An exposed β-strand offers backbone hydrogen bonds to almost any partner strand, so a binder must also suit the side chains around it. On the target, an ABM domain-containing protein from Companilactobacillus, these mix oily phenylalanines and leucines with lysines and an acidic loop.

The target sequence is: MNITLKLGTYFFLKSQLTSADTLLKPLLSTNADHLLIKKLSTFAQYRSINGSYESSNKLYSLTYLKLNPDQAKLFEDKLFSTHPYSFNSTSTAVFQKRDSPREYLIIKTFTSPIEVKKWGKKLQLEIQNQIQGGNEEDFGFFTKSYSITD

The starting minibinder, of 63 residues, is: LRVRVLKERTPGGFVKISLIVEDEKGFSATAFYIMKNDREARRKLRELLREFDPEALEMFERQ

In silico complex, binder last:
């Protein structure tokens, strides 16, 4: 399955919205969002490599990862193992950027705001071995939560 | 808005900077940055403090 991620201002994205699109608004807004999401392209295509998310849920977590080759191997080995990350057992999908195979997008959806608030720490703990000891300037990680909006 | 900026060294000799931002409702965002050396780490810290904690930036520049 392929998805296209577009980043922009609310007004601009809303004016471009089609019936096939999902518009997400950050649950936390800051005047320096550009620093939090600097590594995300304003337009990027991803293909699914693992799992699926429940698109009828209103709450989203988007997590970006850019890993060096060794980190990416560890991440994918665990992702596809017989004892994968605990997030594989829920409404969670892992995507790989089409033109950059070591860039990933993890999309998880929720029905409860309480679970959204817990998710960031839980995710970090689950993948810390894959993101610890970063040895490349190109490493990237951020996670942020959104709601569906009109 | 509550902001935490954490700095730590990696086993490979790089510098990891963690930015954690949380609002009063408890929603948060987190980003990690891996910097090649102390000079680049100071540049990134200055950038983050300028945007998120200008008072801390003033203290940082005095060091």
């Amino acid at each position: 399955m392929n998805i296209t991620l577009k980043l922009g201002t609310y007004f601009f994205l809303k004016s471009q919205l089609t019936s096939a699109d999902t518009l997400l608004k950050p649950l936390l807004s800051t005047n320096a969002d550009h620093l939090l999401i600097k590594k995300l392209s304003t337009f990027a295509q991803y293909r699914s490599i693992n799992g699926s998310y429940e698109s009828s849920n209103k709450l989203y977590s988007l997590t970006y990862l850019k890993l060096n080759p060794d980190q990416a191997k560890l991440f994918e080995d665990k992702l596809f193992s017989t004892h994968p990350y605990s997030f594989n057992s829920t409404s969670t999908a892992v995507f790989q950027k089409r033109d950059s195979p070591r860039e990933y997008l993890i999309i998880k959806t929720f029905t409860s705001p309480i679970e959204v608030k817990k998710w960031g720490k839980k995710l970090q703990l689950e993948i810390q071995n894959q993101i610890q000891g970063g040895n490349e300037e190109d490493f990237g990680f951020f996670t942020k939560s959104y709601s569906i909006t009109d | 808005l509550r902001v935490r900026v954490l700095k730590e060294r990696t086993p490979g000799g790089f510098v990891k900077i963690s930015l954690i931002v949380e609002d009063e409702k408890g929603f948060s965002a987190t980003a990690f940055y891996i910097m090649k050396n102390d000079r680049e780490a100071r540049r990134k810290l200055r950038e983050l403090l300028r945007e998120f904690d200008p008072e801390a930036l003033e203290m940082f520049e005095r060091q």

All structures and shifts in binding described here are predictions, not measurements. Initially, the binder's third strand pairs through Thr30 and Phe32 with target Thr143 and Phe141, while its first helix rests against target Leu35. This design serves as the current lead until another improves on it.

The first trial combines P11Q and A31R and is predicted to weaken binding. Binder Pro11, in a loop, has no lasting target contact, while Ala31, on the third strand, grazes target Leu36, Phe141 and Phe142. The variant cannot be placed reliably. Arginine may suit those nonpolar neighbours poorly, though losing the proline could also matter.

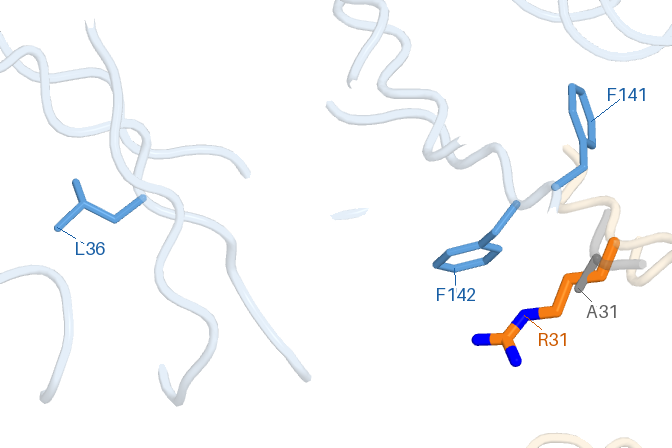
A31R is shown with the old side chain in gray, the new one in orange, and target Leu36, Phe141 and Phe142 in blue. Each close-up shows one of several predicted models, with close polar atoms joined by dashes; some don't hold up in repeat predictions, and the text doesn't count them.

F14G with K25N is expected to reduce affinity. On the binder's second strand, Phe14 lies against target Asn135, Glu136 and Glu137, contacts that glycine gives up. Loop position 25 keeps its backbone hydrogen bond to target Lys117, so the missing ring is the likelier cause.

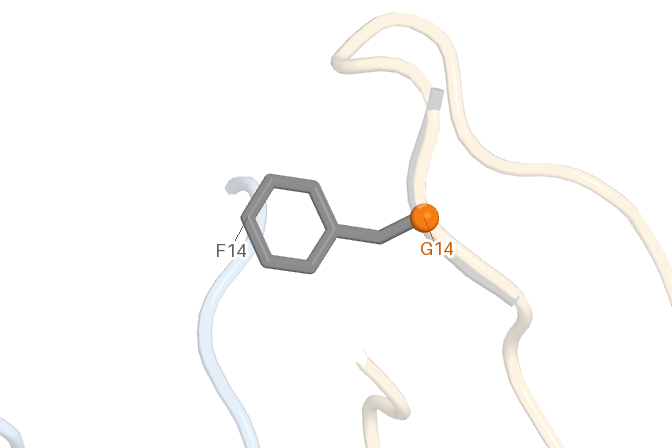
F14G is shown with the old binder laid onto the new pose and no target residue near enough to draw.

Together, K36D and E51K are predicted to diminish binding sharply. In the current lead, loop residue Lys36 meets target Glu137, and Glu51, on the first helix, touches target Ala32 and Leu35. Reversing both charges leaves no dependable model of the complex. Repulsion between the new aspartate and the target's acidic loop is one possibility.

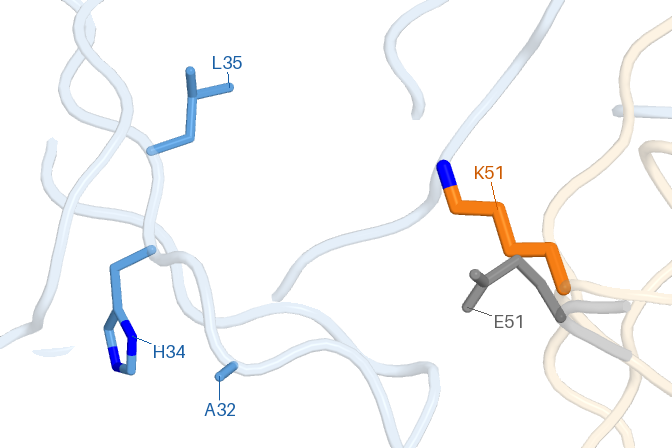
E51K appears beside target Ala32, His34 and Leu35.

The single change F27S is expected to hurt badly. Binder Phe27, on the third strand, nestles among target Leu27, Pro113, Val116 and Lys117. With serine the binding mode becomes uncertain, suggesting that the starting arrangement relies on the ring to cover this largely nonpolar patch.

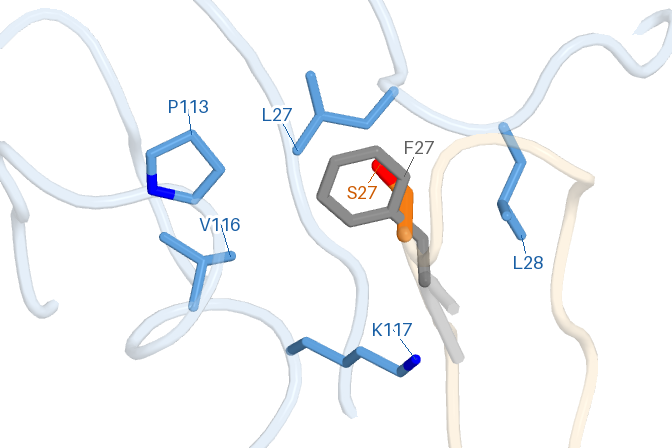
F27S is drawn with target Leu27, Leu28, Pro113, Val116 and Lys117.

Pairing A31E with F32L is inferior by the score. Binder Phe32 lies against target Gln124, Phe139 and Phe141, and the variant has no trustworthy placement. Leucine may replace that aromatic surface inadequately, or glutamate may bring an unwelcome charge to the target's phenylalanines.

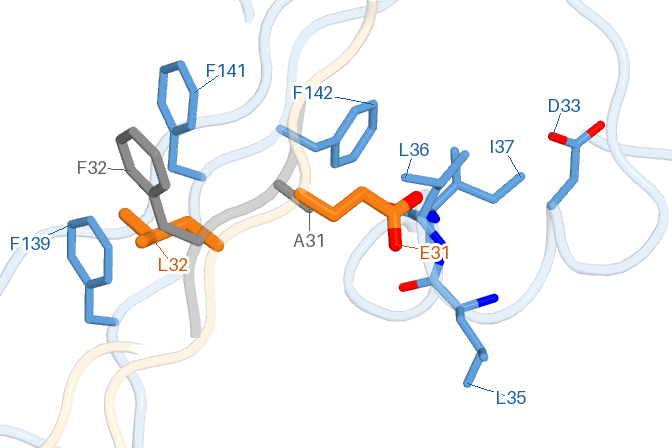
F32L and A31E are laid onto the earlier pose, near target residues including Leu36, Phe139, Phe141 and Phe142.

D23A and F52Y are predicted to weaken binding greatly. Binder Asp23, on the second strand, contacts target Leu28, and Phe52, on the first helix, meets target Thr30, Ala32 and Leu35. No clear pose emerges afterwards. Burying a tyrosine hydroxyl could be costly, but so could removing the aspartate.

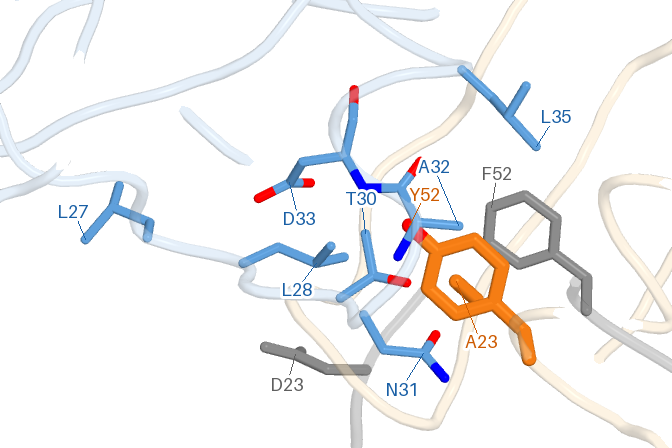
F52Y and D23A are laid onto the earlier pose, near target residues including Leu28, Thr30, Ala32 and Leu35.

E47D alone is expected to reduce affinity. Binder Glu47, on the first helix, leans on target Leu35, whereas the variant's contacts are uncertain. Aspartate keeps the charge, so its shorter reach or lower helix propensity may be responsible.

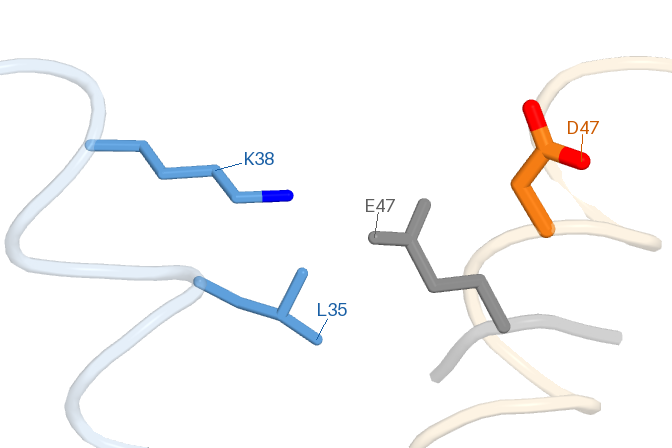
E47D is shown with target Leu35 and Lys38.

F27Y with A56F is predicted to boost binding greatly, and the variant becomes the current lead. Binder Tyr27 retains target Leu27 and Lys117 but leaves Pro113 and Val116, while position 56, on the second helix, has no lasting target contact before or after. The whole binder shifts: its Ile34 gains backbone pairing with target Phe139, its Tyr33 meets target Gly140, and its Glu51 forms a salt bridge with target Lys144. Some contacts lapse, including binder Leu19 against target Leu36. Longer strand pairing may explain the gain, which cannot be assigned to either change alone.

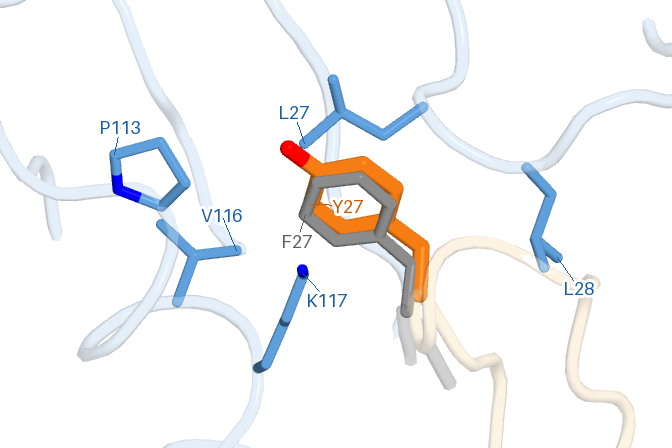
F27Y appears among target Leu27, Leu28, Pro113, Val116 and Lys117.

On this background, A29Y is expected to hurt. Binder Ala29, on the third strand, only brushes target Leu28, Phe142, Thr143 and Lys144, whereas tyrosine presses against Phe142 and Lys144. The added contact does not explain the loss, although the ring may crowd the paired strands.

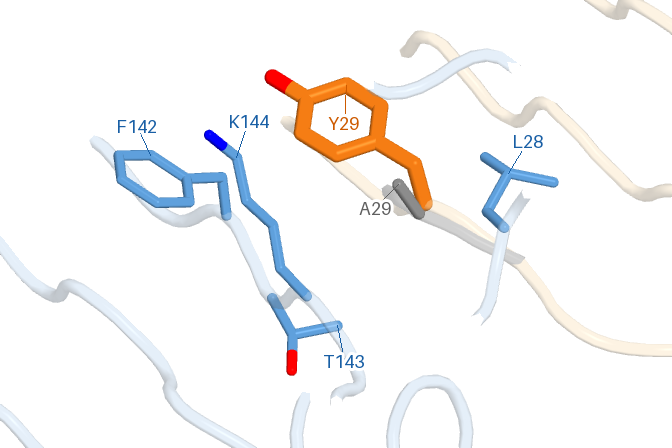
A29Y is drawn with target Leu28, Phe142, Thr143 and Lys144.

The combination of A31R and F52R is far inferior by the score. Binder Ala31 now rests on target Phe142, and binder Phe52 on target Leu28, Phe142 and Lys144. The variant has no reliable pose, plausibly because it brings positive charges to a hydrophobic patch bordered by lysine.

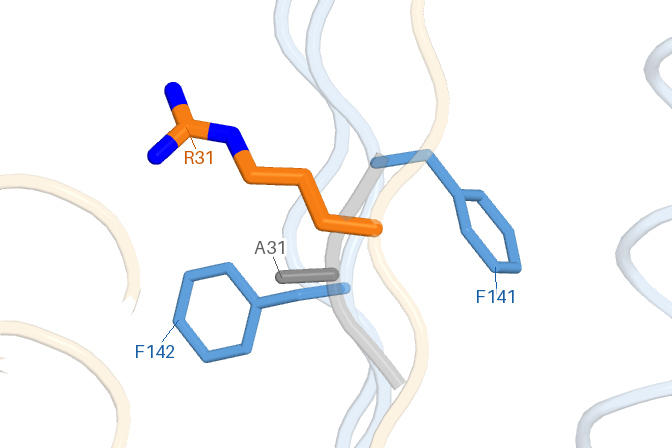
A31R is shown beside target Phe141 and Phe142.

With S28L, binding is predicted to weaken greatly. Serine and leucine at this third-strand position both merely skim target Leu28 and Ser145, so the contacts leave the result unexplained.

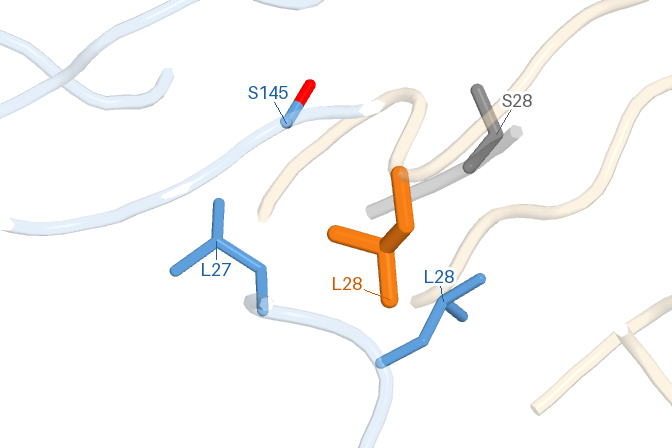
S28L appears with target Leu27, Leu28 and Ser145.

D38E plus F52K is expected to reduce affinity. Binder position 38, on the first helix, makes no consistent target contact in either form. Lys52 abandons the ring's contacts with target Leu28, Phe142 and Lys144, and the salt bridge from binder Glu51 disappears. These losses may outweigh new contacts, including a salt bridge between binder Glu55 and target Lys66.

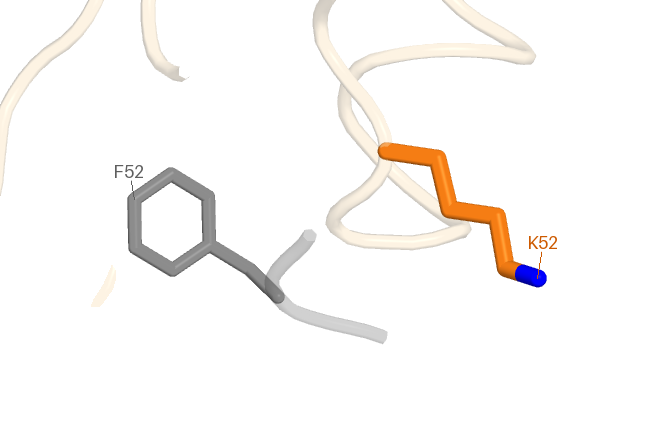
F52K is shown with the old binder laid onto the new pose and no target residue within drawing range.

F52L is predicted to strengthen binding and is carried forward. Leucine stays against target Phe142 and Lys144, leaves Leu28 and gains a backbone hydrogen bond to target Thr30. Neighbouring binder Asp53 now reaches target Thr30 and Asn31. A smaller side chain that remains hydrophobic may let the end of the helix settle more comfortably.

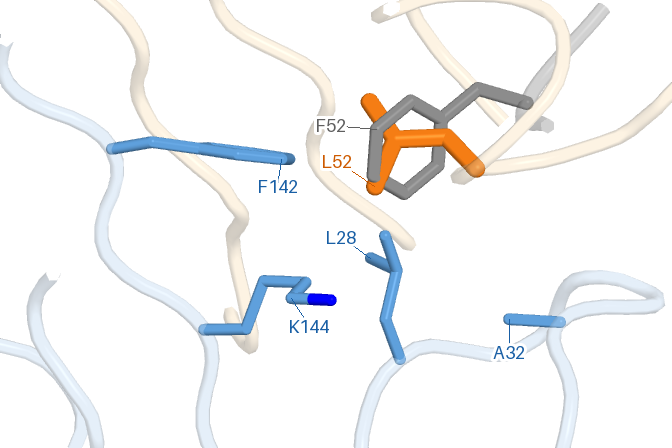
F52L is drawn with target Leu28, Ala32, Phe142 and Lys144.

F14Y and M35G together are expected to enhance affinity greatly, and both enter the current lead. Where binder Phe14 touched only target Glu137, tyrosine also covers Glu136. On the third strand, Met35 had no stable target contact, and Gly35 just grazes target Glu137. The backbone of binder Gly12 gains a hydrogen bond to target Glu136, although binder Leu48 and Glu51 leave target Phe142. A closer fit to the acidic loop is a plausible reason, with the credit unresolved between the changes.

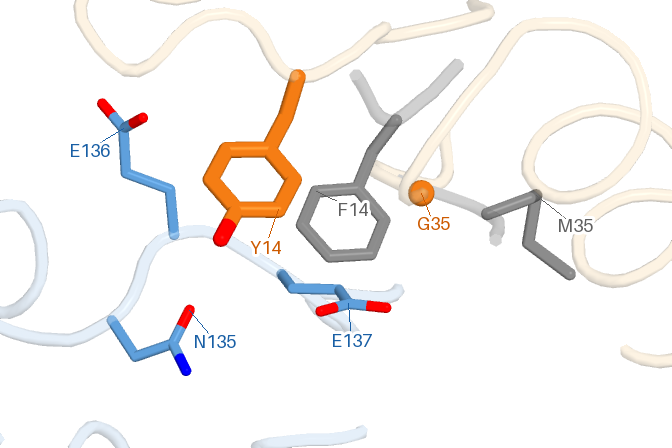
F14Y and M35G appear beside target Asn135, Glu136 and Glu137.

Y27N leaves predicted binding about the same and is not retained. Tyrosine lies against target Leu27 and Lys117, while asparagine keeps the Leu27 contact and hydrogen-bonds to its backbone. That bond may compensate for the ring, which appears dispensable in this pose.

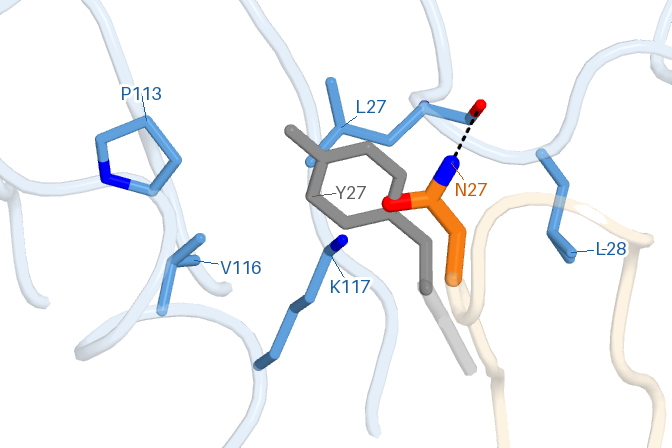
Y27N is shown with target Leu27, Leu28, Pro113, Val116 and Lys117.

L1Q is roughly equivalent by the score, so the current lead stands. At the binder's amino terminus, both residues touch target Thr30, and glutamine adds a hydrogen bond to it. Such a bond may simply replace one with water.

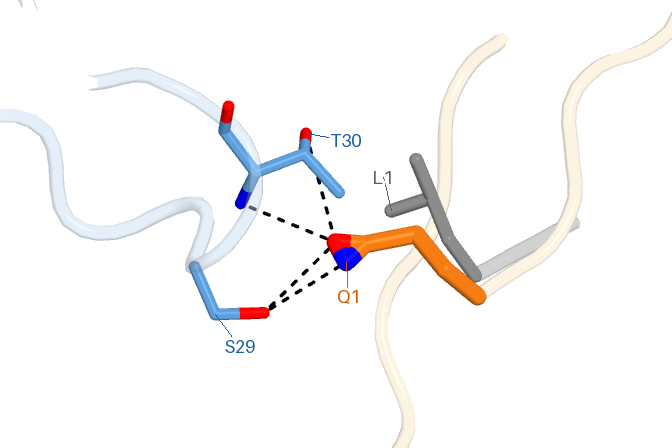
L1Q appears beside target Ser29 and Thr30.

The best design overall carries F14Y, F27Y, M35G, F52L and A56F. Its interface is modelled with confidence, and it is predicted to bind far more strongly than the start.

Its sequence is: LRVRVLKERTPGGYVKISLIVEDEKGYSATAFYIGKNDREARRKLRELLRELDPEFLEMFERQ

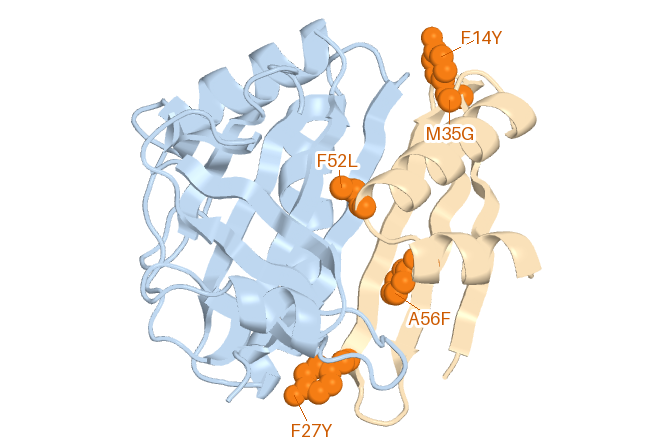
The whole final complex shows the target in pale blue, the binder in pale orange and the side chains that differ from the start as orange spheres.

Against this target, the predictions favor a binder strand whose backbone pairs, through positions 30, 32 and 34, with target Thr143, Phe141, Phe139 and Asp138, and whose Phe32 lies against the target's aromatic rings. Nonpolar binder residues surround target Phe142: a small Ala31, leucine in preference to phenylalanine at 52, and Phe56, which reaches the target in the final model. Binder Tyr14 covers the acidic loop, favored in company with Gly35. Acidic side chains complement the lysines, with binder Glu51 bridging to target Lys66 and Lys97, and binder Asp53 to target Lys144. Binder position 27 appears to need a hold on target Leu27, which either tyrosine or asparagine supplies in the later pose.

The predictions disfavor enlarging binder Ser28 to leucine or Ala29 to tyrosine and, in the starting pose, placing serine at 27 or aspartate at 47. With less certainty, because these changes came in pairs, they also argue against charge at 31 or 52, glycine at 14, and reversed charges at 36 and 51.